# Minibinder substitutions at the interface with a bacterial antitoxin

The target is a bacterial toxin-antitoxin system antitoxin component of the TIGR02293 family.

Target sequence: MSAIESYAAPERLPTGEAARFARLLNLRDADGFTDLKLAHSVARGLPASAVSAVADMLAASVVARLVPEATLRRARQARKPLSREHSERLYDVARVLDAVGRAYHGDKARVDGFLNRPHPLLEGETPLNLAVSSSAGAEAVLNLIERADAGVAV

Starting minibinder sequence: LSAASDFAHDLLMFFKFMGGKGQEDFVEKYIKYQKLTEKEKEEVREVAKKMIEYFRNGEKEKVRELIKELD

In silico complex, binder last:
């Protein structure tokens, strides 16, 4: 079962967003994460297993754009954390995955569809491409979802 | 997942930001940006017509039923 599918039971999700992000990144003791603990973990560098967690939800080719394969291999061989910069990119993507998971109620097929369809309100960019390209891109996708959440009362 | 189902879910998220002309423009941009067959384009336009009419008439339950049928 994908970590996204756990969003079908929102009552079982942590109310704190840091804990939800930590779960998506498969961090140890994720349910105990505070905003500060997550900020420190990203600054020190996330474990290479966070890349695997994101790759399980997306695709290895997409995740390679966040953390190059050679960099990932070196981190795994040395058993060292990822750089702060790569960790920040994974954090941005986890934020987007949390938002779409909540918006689509854990429907993995719908989440994948949304992330990979060119979007009229993003000038034809896919949400996924925009989110993995930069922190500003991830913010644009998050803002789009927040506008939709505010406007959708069905 | 069909193109019409994908469209309905995407449209549901964003429809309230748009007036009727904006809704029609969103539909055509959606079709333009997707690589859809002519059959898929027709299906998307048909679903769009229904959703626009239901929203205009305040028929929220019909929107929910339509999305369920497409899923």
């Amino acid at each position: 079962m994908s970590a996204i599918e756990s969003y079908a039971a929102p009552e079982r999700l942590p109310t704190g967003e840091a804990a939800r992000f930590a779960r998506l990144l498969n961090l140890r003791d994720a349910d105990g994460f505070t905003d500060l603990k997550l900020a420190h973990s990203v600054a020190r560098g996330l474990p290479a297993s966070a890349v695997s967690a994101v790759a399980d939800m997306l695709a290895a080719s997409v995740v390679a754009r966040l953390v190059p394969e050679a960099t990932l291999r070196r981190a795994r061989q040395a058993r060292k954390p990822l750089s702060r910069e790569h960790s920040e990119r994974l954090y941005d993507v986890a934020r987007v995955l949390d938002a779409v998971g909540r918006a689509y109620h854990g429907d993995k097929a719908r989440v994948d569809g949304f992330l990979n369809r060119p979007h009229p309100l993003l000038e034809g960019e896919t949400p996924l491409n925009l989110a993995v390209s930069s922190s500003a891109g991830a913010e644009a996708v998050l803002n789009l979802i927040e506008r939709a959440d505010a406007g959708v009362a069905v | 997942l069909s193109a019409a189902s994908d469209f309905a879910h995407d449209l549901l998220m964003f429809f309230k930001f748009m007036g009727g002309k904006g809704q029609e423009d969103f539909v055509e941009k959606y079709i333009k940006y997707q690589k859809l067959t002519e059959k898929e384009k027709e299906e998307v336009r048909e679903v769009a017509k229904k959703m626009i009419e239901y929203f205009r008439n305040g028929e929220k339950e019909k929107v929910r039923e339509l999305i369920k049928e497409l899923d």

All structures and binding changes described here are computational predictions, not measurements.

## The N-terminus and helix 1

The first mutant has glutamine in place of Leu1, at the binder's N-terminus. The starting design, its parent, has no reliable placement on the target, so Leu1 has no assignable contacts. The predicted outcome is a wash. The mutant is equally hard to place, and the parent is kept.

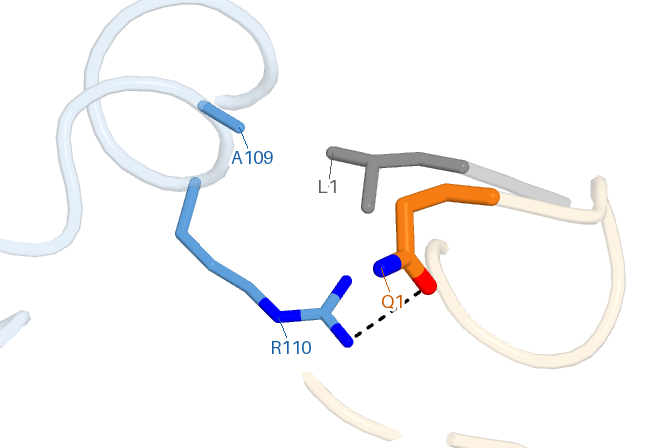
Glutamine in place of binder Leu1, with the old side chain gray, the new one orange, and target Ala109 and Arg110 blue. The close-ups each come from a single predicted structure, whose polar contacts are dashed; some don't hold up in repeat predictions, and the text doesn't count them.

Proline in place of Asp10 and methionine in place of Leu12 alter helix 1, again with no parental contacts to consult. The pair weakens the predicted interaction and is dropped. The binding mode remains unresolved; proline may disturb the helix, but its effect is not isolated.

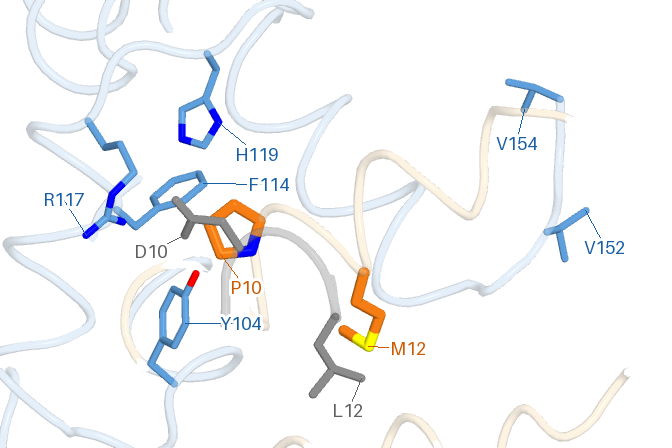
Proline and methionine in place of binder Asp10 and Leu12, with target Tyr104, Phe114, Arg117, His119, Val152 and Val154.

Serine in place of Phe17 removes an aromatic ring, also without assignable contacts, from helix 1. In its presence, modelled binding appears enhanced, and this mutant becomes the parent. The binder now adopts a defined position, with Ser17 grazing target Leu121 and Arg147. The ring is probably too bulky for this site.

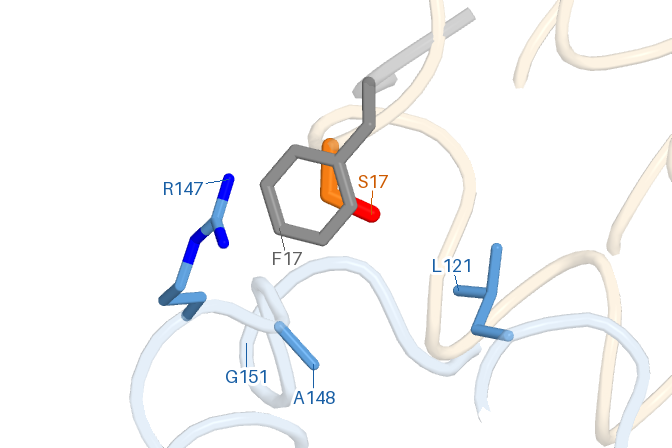
Serine in place of binder Phe17, with target Leu121, Arg147, Ala148 and Gly151.

## Target Arg110 and the loop from Arg117 to Gly124

Isoleucine in place of Asp6 is combined with alanine in place of Tyr33. Binder Asp6 forms salt bridges with target Arg110 and Arg117, while Tyr33, in helix 2, lies against target Pro118, Pro120, Glu123 and Gly124. Predicted binding comes out far weaker than for the parent, which is retained. No dependable complex emerges. Loss of charge pairing, loop coverage or both could be responsible.

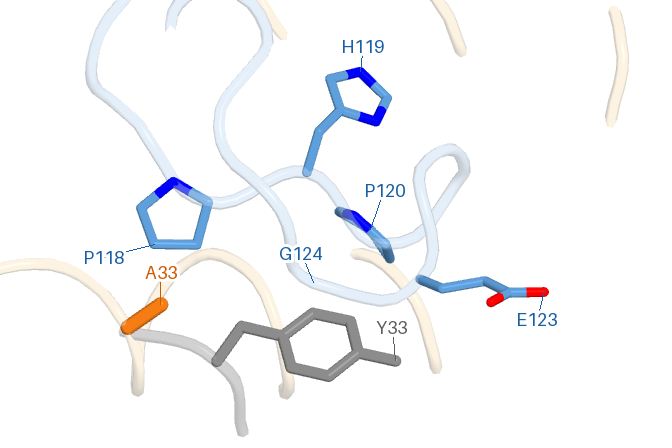
Alanine in place of binder Tyr33, with target Pro118, His119, Pro120, Glu123 and Gly124.

Methionine in place of Asp71 changes the binder's C-terminal residue, which forms a salt bridge with target Arg110. The complex is predicted to form far less readily, and the substitution is discarded. The binder loses its defined position, suggesting that a carboxylate beside this arginine helps to orient it.

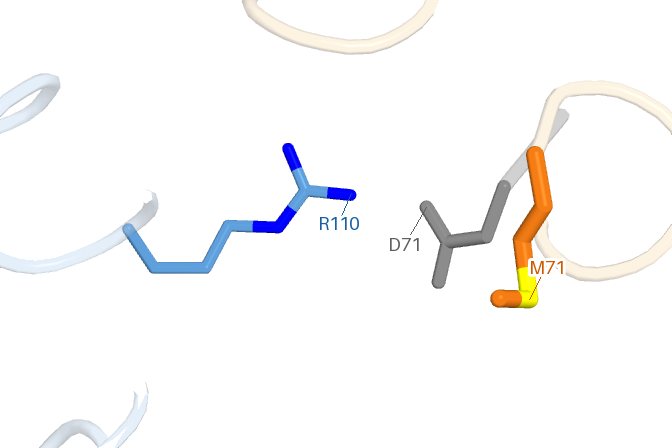
Methionine in place of binder Asp71, with target Arg110.

Tryptophan in place of Tyr30 enlarges a helix 2 side chain that rests on target Arg117 and Pro120. With this substitution, recognition is expected to improve, and the mutant becomes the parent. Trp30 keeps the same partners, while binder Tyr33 gains contact with target His119 and binder Asp10 loses a hydrogen bond to target Tyr104. The broader indole plausibly covers the arginine and the proline ring more fully.

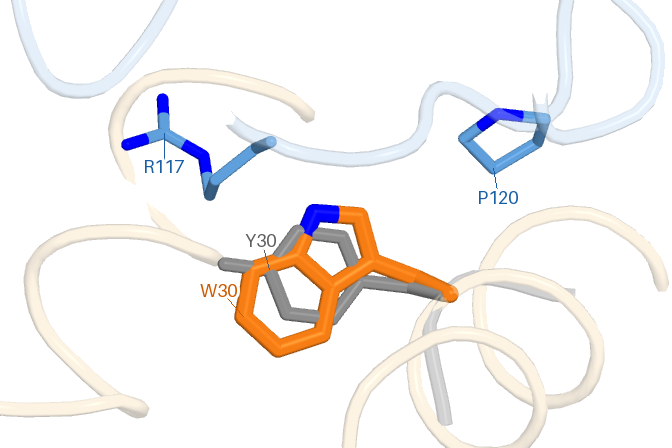
Tryptophan in place of binder Tyr30, with target Arg117 and Pro120.

Aspartate in place of Trp30 exchanges that indole, lying on target Arg117 and Pro120, for a short acid. The computed outcome is a large loss, so Trp30 stays. The mutant cannot be placed reliably. Despite the nearby arginine, this position seems to need broad packing surface more than negative charge.

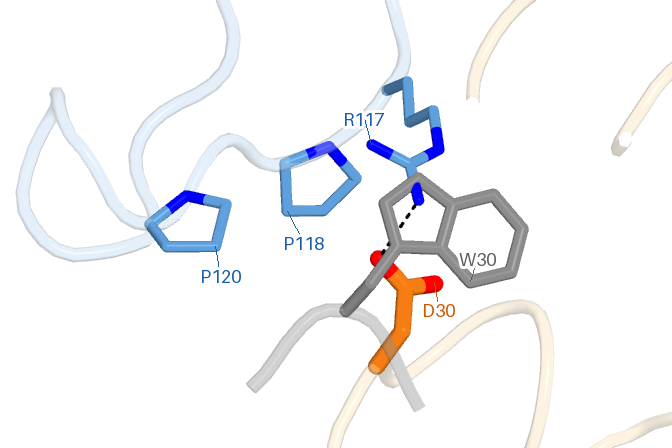
Aspartate in place of binder Trp30, with target Arg117, Pro118 and Pro120.

A triple mutant has glutamate in place of Asp10, histidine in place of Lys16 and isoleucine in place of Phe26. In the parent, Asp10 pairs with target Arg117, Lys16 touches target Asp149, and Phe26 covers target His119, Pro120 and Leu121. The combination greatly weakens the predicted interaction and is set aside. Its geometry is uncertain, and the loss cannot be assigned to any one substitution.

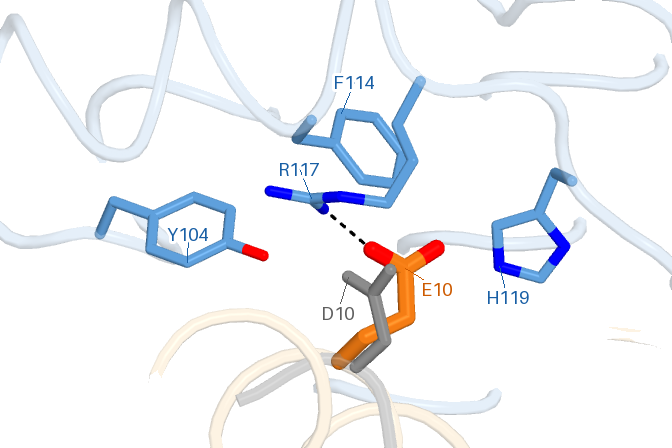
Glutamate in place of binder Asp10, with target Tyr104, Phe114, Arg117 and His119.

Leucine in place of Met18 accompanies alanine in place of Tyr33. Met18 only brushes target Leu121, whereas Tyr33 spans target Pro118, His119, Pro120, Glu123 and Gly124. Modelled binding appears essentially unaffected, and the parent stands. Ala33 retains only Pro118, but Leu18 settles against Leu121, and binder Met13 and Phe55 reach target Phe114 and Val152, respectively. Either the tyrosine is dispensable or the added packing compensates for it.

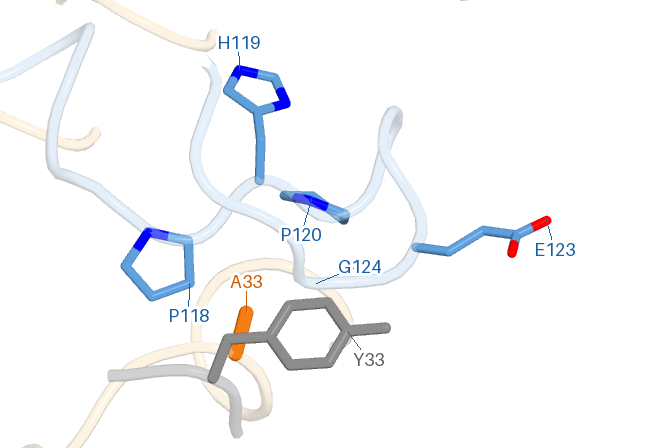
Alanine in place of binder Tyr33, shown with target Pro118, His119, Pro120, Glu123 and Gly124.

Glutamine in place of Phe26 puts an amide where a ring meets target His119, Pro120 and Leu121. Computed binding comes out far weaker, and Phe26 is kept. No credible arrangement of the complex remains, probably because a flexible polar group is a poor partner for proline and leucine surfaces.

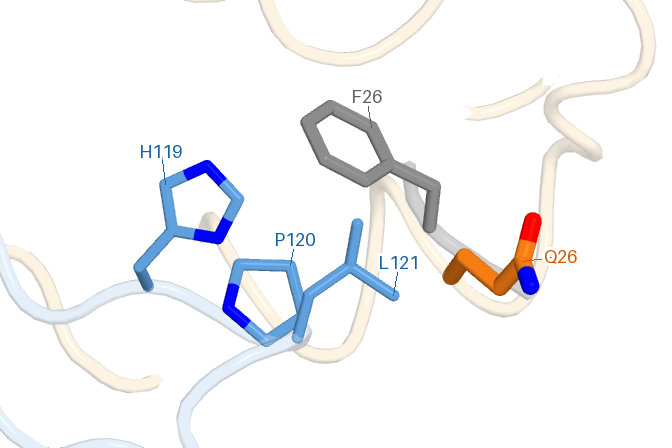
Glutamine in place of binder Phe26, with target His119, Pro120 and Leu121.

Phenylalanine in place of Asp10 removes an acid paired with target Arg117. The complex is predicted to form less readily, and the parent is retained. Phe10 leans on target His119, which binder Tyr33 releases; binder Met13 meets target Phe114, and binder Gln34 hydrogen-bonds to Arg117. These additions apparently do not make up for the salt bridge.

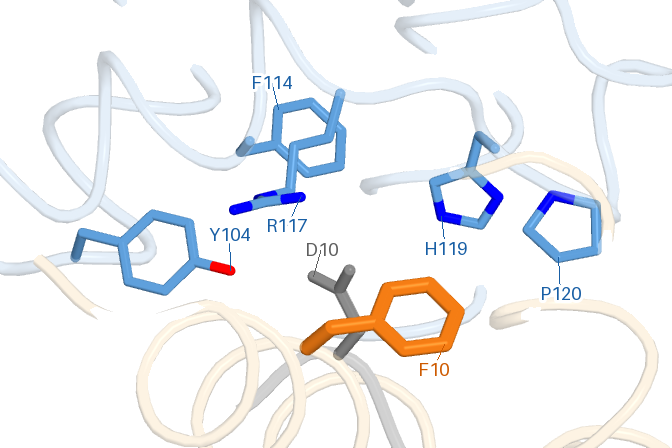
Phenylalanine in place of binder Asp10, with target Tyr104, Phe114, Arg117, His119 and Pro120.

Arginine in place of both Asp10 and Tyr33 changes the partner of target Arg117 and the ring lying along the adjoining target loop. Recognition is expected to deteriorate sharply, and neither substitution is kept. New contacts cannot be assigned. Repulsion between binder Arg10 and target Arg117 is plausible, though Arg33 may contribute.

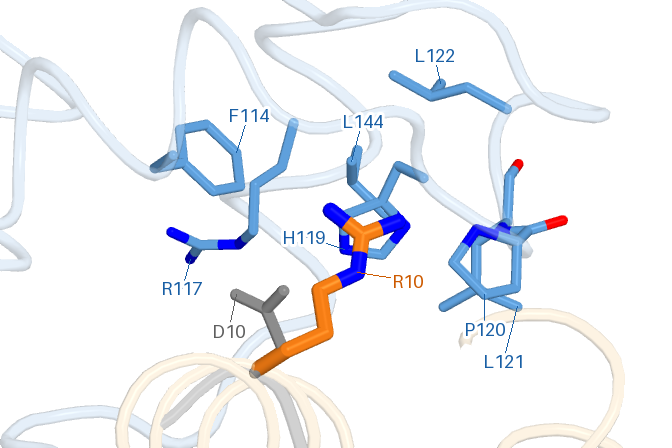
Arginine in place of binder Asp10, overlaid on the parent's pose, with nearby target residues including Phe114, Arg117, His119 and Leu144.

Asparagine in place of Asp6 is paired with glutamate in place of Lys32. Asp6 bridges target Arg110 and Arg117, while Lys32 has no persistent target contact. The predicted outcome is neither gain nor loss, leaving the parent unchanged. Asn6 lies against Arg117 and hydrogen-bonds to it, and Glu32 stays unengaged. A neutral hydrogen-bonding group may therefore suffice at position 6.

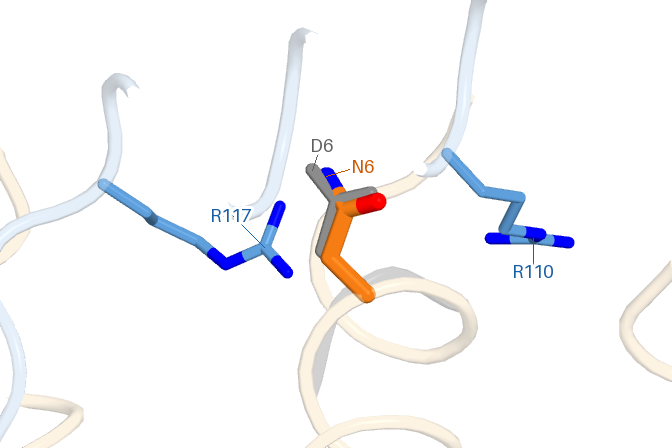
Asparagine in place of binder Asp6, with target Arg110 and Arg117.

Tyrosine in place of His9 alters a ring that rests on target Arg110 and hydrogen-bonds to it. The substitution leaves the computed interaction about the same and is not carried forward. Tyr9 contacts target Tyr104 and Arg110 without that hydrogen bond, and binder Met18 closes on target Leu121. Added packing may balance the lost polar contact.

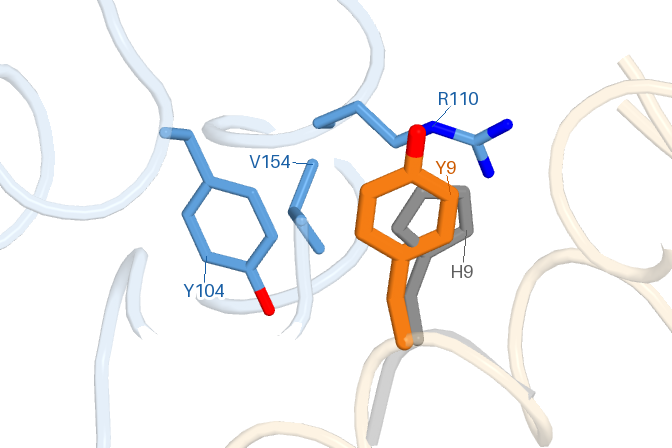
Tyrosine in place of binder His9, with target Tyr104, Arg110 and Val154.

## Target Leu121 and the C-terminal region

Asparagine in place of Lys16 shortens a helix 1 side chain that touches target Asp149. Predicted binding appears enhanced, and the mutant becomes the parent. Asn16 makes no consistent target contact in this model, so the contacts do not explain the gain.

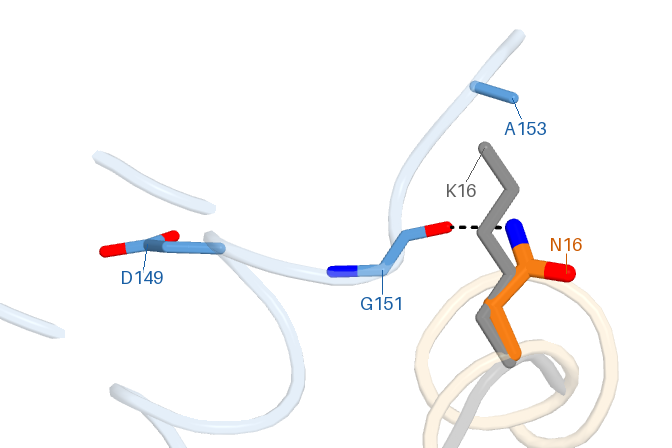
Asparagine in place of binder Lys16, with target Asp149, Gly151 and Ala153.

The next mutant has isoleucine in place of Ser17 and tyrosine in place of Lys60. Ser17 skims target Leu121 and Arg147; Lys60, in helix 4, has no regular target partner. Computed binding comes out stronger, and both substitutions are carried forward. Ile17 sits against Leu121 and Arg147, while Tyr60 remains unengaged. Binder Asp10 regains its hydrogen bond to target Tyr104, although binder Met13 leaves target Ala148 and binder Gln34 loses its bond to the target Pro118 backbone. A medium-sized aliphatic group plausibly fills the site without crowding it, but a contribution from Tyr60 is not excluded.

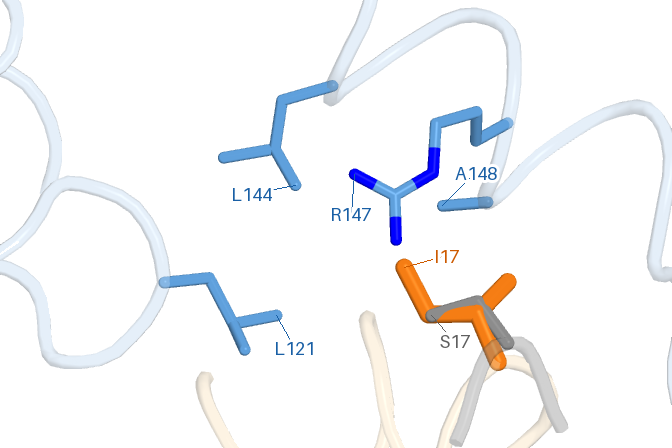
Isoleucine in place of binder Ser17, with target Leu121, Leu144, Arg147 and Ala148.

Alanine in place of Phe14 comes with valine in place of Asn16. Phe14 contacts target Phe114, His119, Leu121, Leu144 and Ala148, and in this parent Asn16 hydrogen-bonds to the target backbone at Ala148 and Gly151. The complex is predicted to form more readily, making this mutant the parent. Ala14 only grazes Leu121, Val16 rests on Ala148 and Gly151, and binder Met13 trades target Ala103 for Phe114, His119 and Leu144. Hydrogen bonds from binder His9 to target Arg110 and binder Asp10 to target Tyr104 disappear. Met13 may be taking over surface vacated by the ring, though neither substitution can be credited alone.

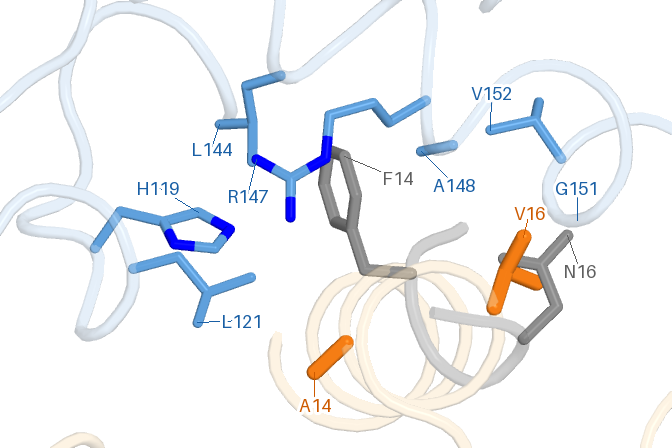
Alanine and valine in place of binder Phe14 and Asn16, with target residues including His119, Leu121, Leu144, Ala148 and Gly151.

Tryptophan in place of Ile17 enlarges the side chain seated among target Leu121, Leu144, Arg147 and Ala148. Recognition is expected to deteriorate greatly, so Ile17 stays. Trp17 exchanges Ala148 for target Asn143. Binder His9 and Met13 gain target Tyr104, and Met13 adds target Ile145, but binder Met13, Val16 and Phe26 lose target His119, Ala148 and Leu121, respectively. The bulky ring seems to displace its neighbours, consistent with the earlier result for Phe17.

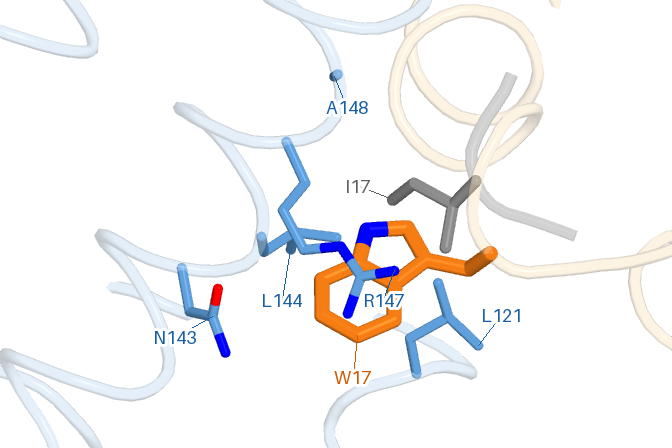
Tryptophan in place of binder Ile17, with target Leu121, Asn143, Leu144, Arg147 and Ala148.

Another triple mutant has asparagine in place of Asp6, phenylalanine in place of Ala14 and arginine in place of Val16. Asp6 pairs with target Arg110 and Arg117, Ala14 brushes target Leu121, and Val16 touches target Ala148 and Gly151. The predicted outcome is a gain, and all three are kept. Asn6 hydrogen-bonds to both arginines, and Phe14 presses on Leu121. Arg16 lies along target Ala148 and Val154, with a main-chain hydrogen bond to the backbone of target Val152. Binder Leu12 and Tyr60 gain Val154 and Val152, respectively, while binder Met13 releases target His119 and Ala148 and binder Met18 releases Leu121. Closer engagement of the target's tail may explain the gain, but the individual contributions are unresolved.

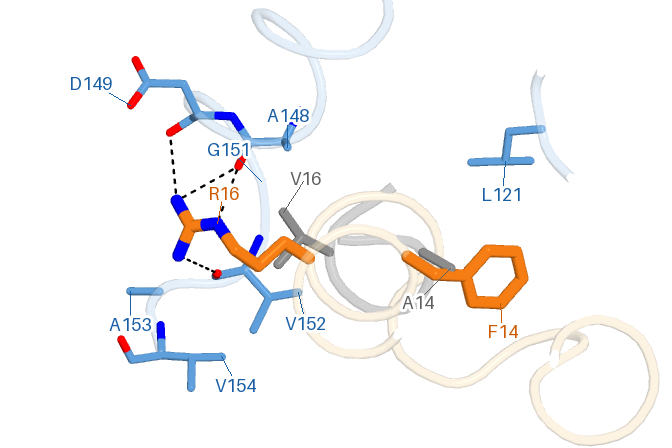
Arginine and phenylalanine in place of binder Val16 and Ala14, with target residues including Leu121, Ala148, Val152 and Val154.

## The whole interface

This last mutant ranks best overall, with a confidently modelled interface and far better predicted binding than the starting design. It differs from the start by Asn6, Arg16, Ile17, Trp30 and Tyr60.

Final sequence: LSAASNFAHDLLMFFRIMGGKGQEDFVEKWIKYQKLTEKEKEEVREVAKKMIEYFRNGEYEKVRELIKELD

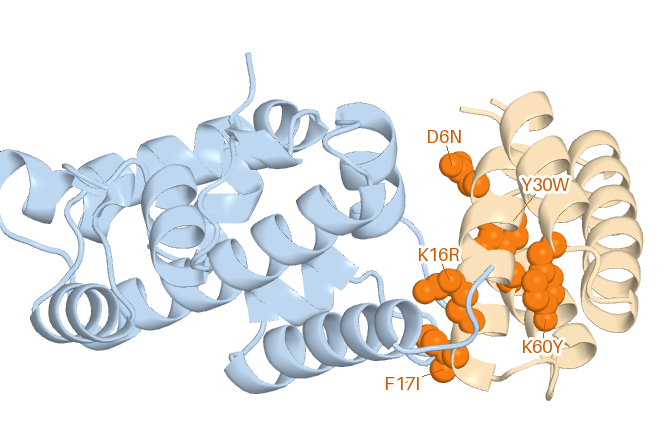
The final complex, with the target pale blue, the binder pale orange and side chains that differ from the start as orange spheres.

Opposite the target's basic patch, the predictions favor acidic and polar groups: binder Asp10 for target Arg117, binder Asp71 for target Arg110, and aspartate or asparagine at position 6 for both. Against the target loop around Pro120 they favor aromatic surface from binder Phe26 and Trp30, while Tyr33 appears replaceable in at least one combination. Beside target Leu121 and Leu144, the preferred arrangement has a medium-sized aliphatic residue, isoleucine, at binder position 17, with Met13 packing nearby. Binder positions 14 and 16 accept varied side chains, and in the best design Leu12, Arg16, Tyr60, Val63 and Arg64 gather around the target's terminal Val154.

The predictions disfavor large aromatic rings at binder position 17, glutamine or aspartate in place of the rings at 26 and 30, respectively, and hydrophobic replacements for the acids at 10 and 71.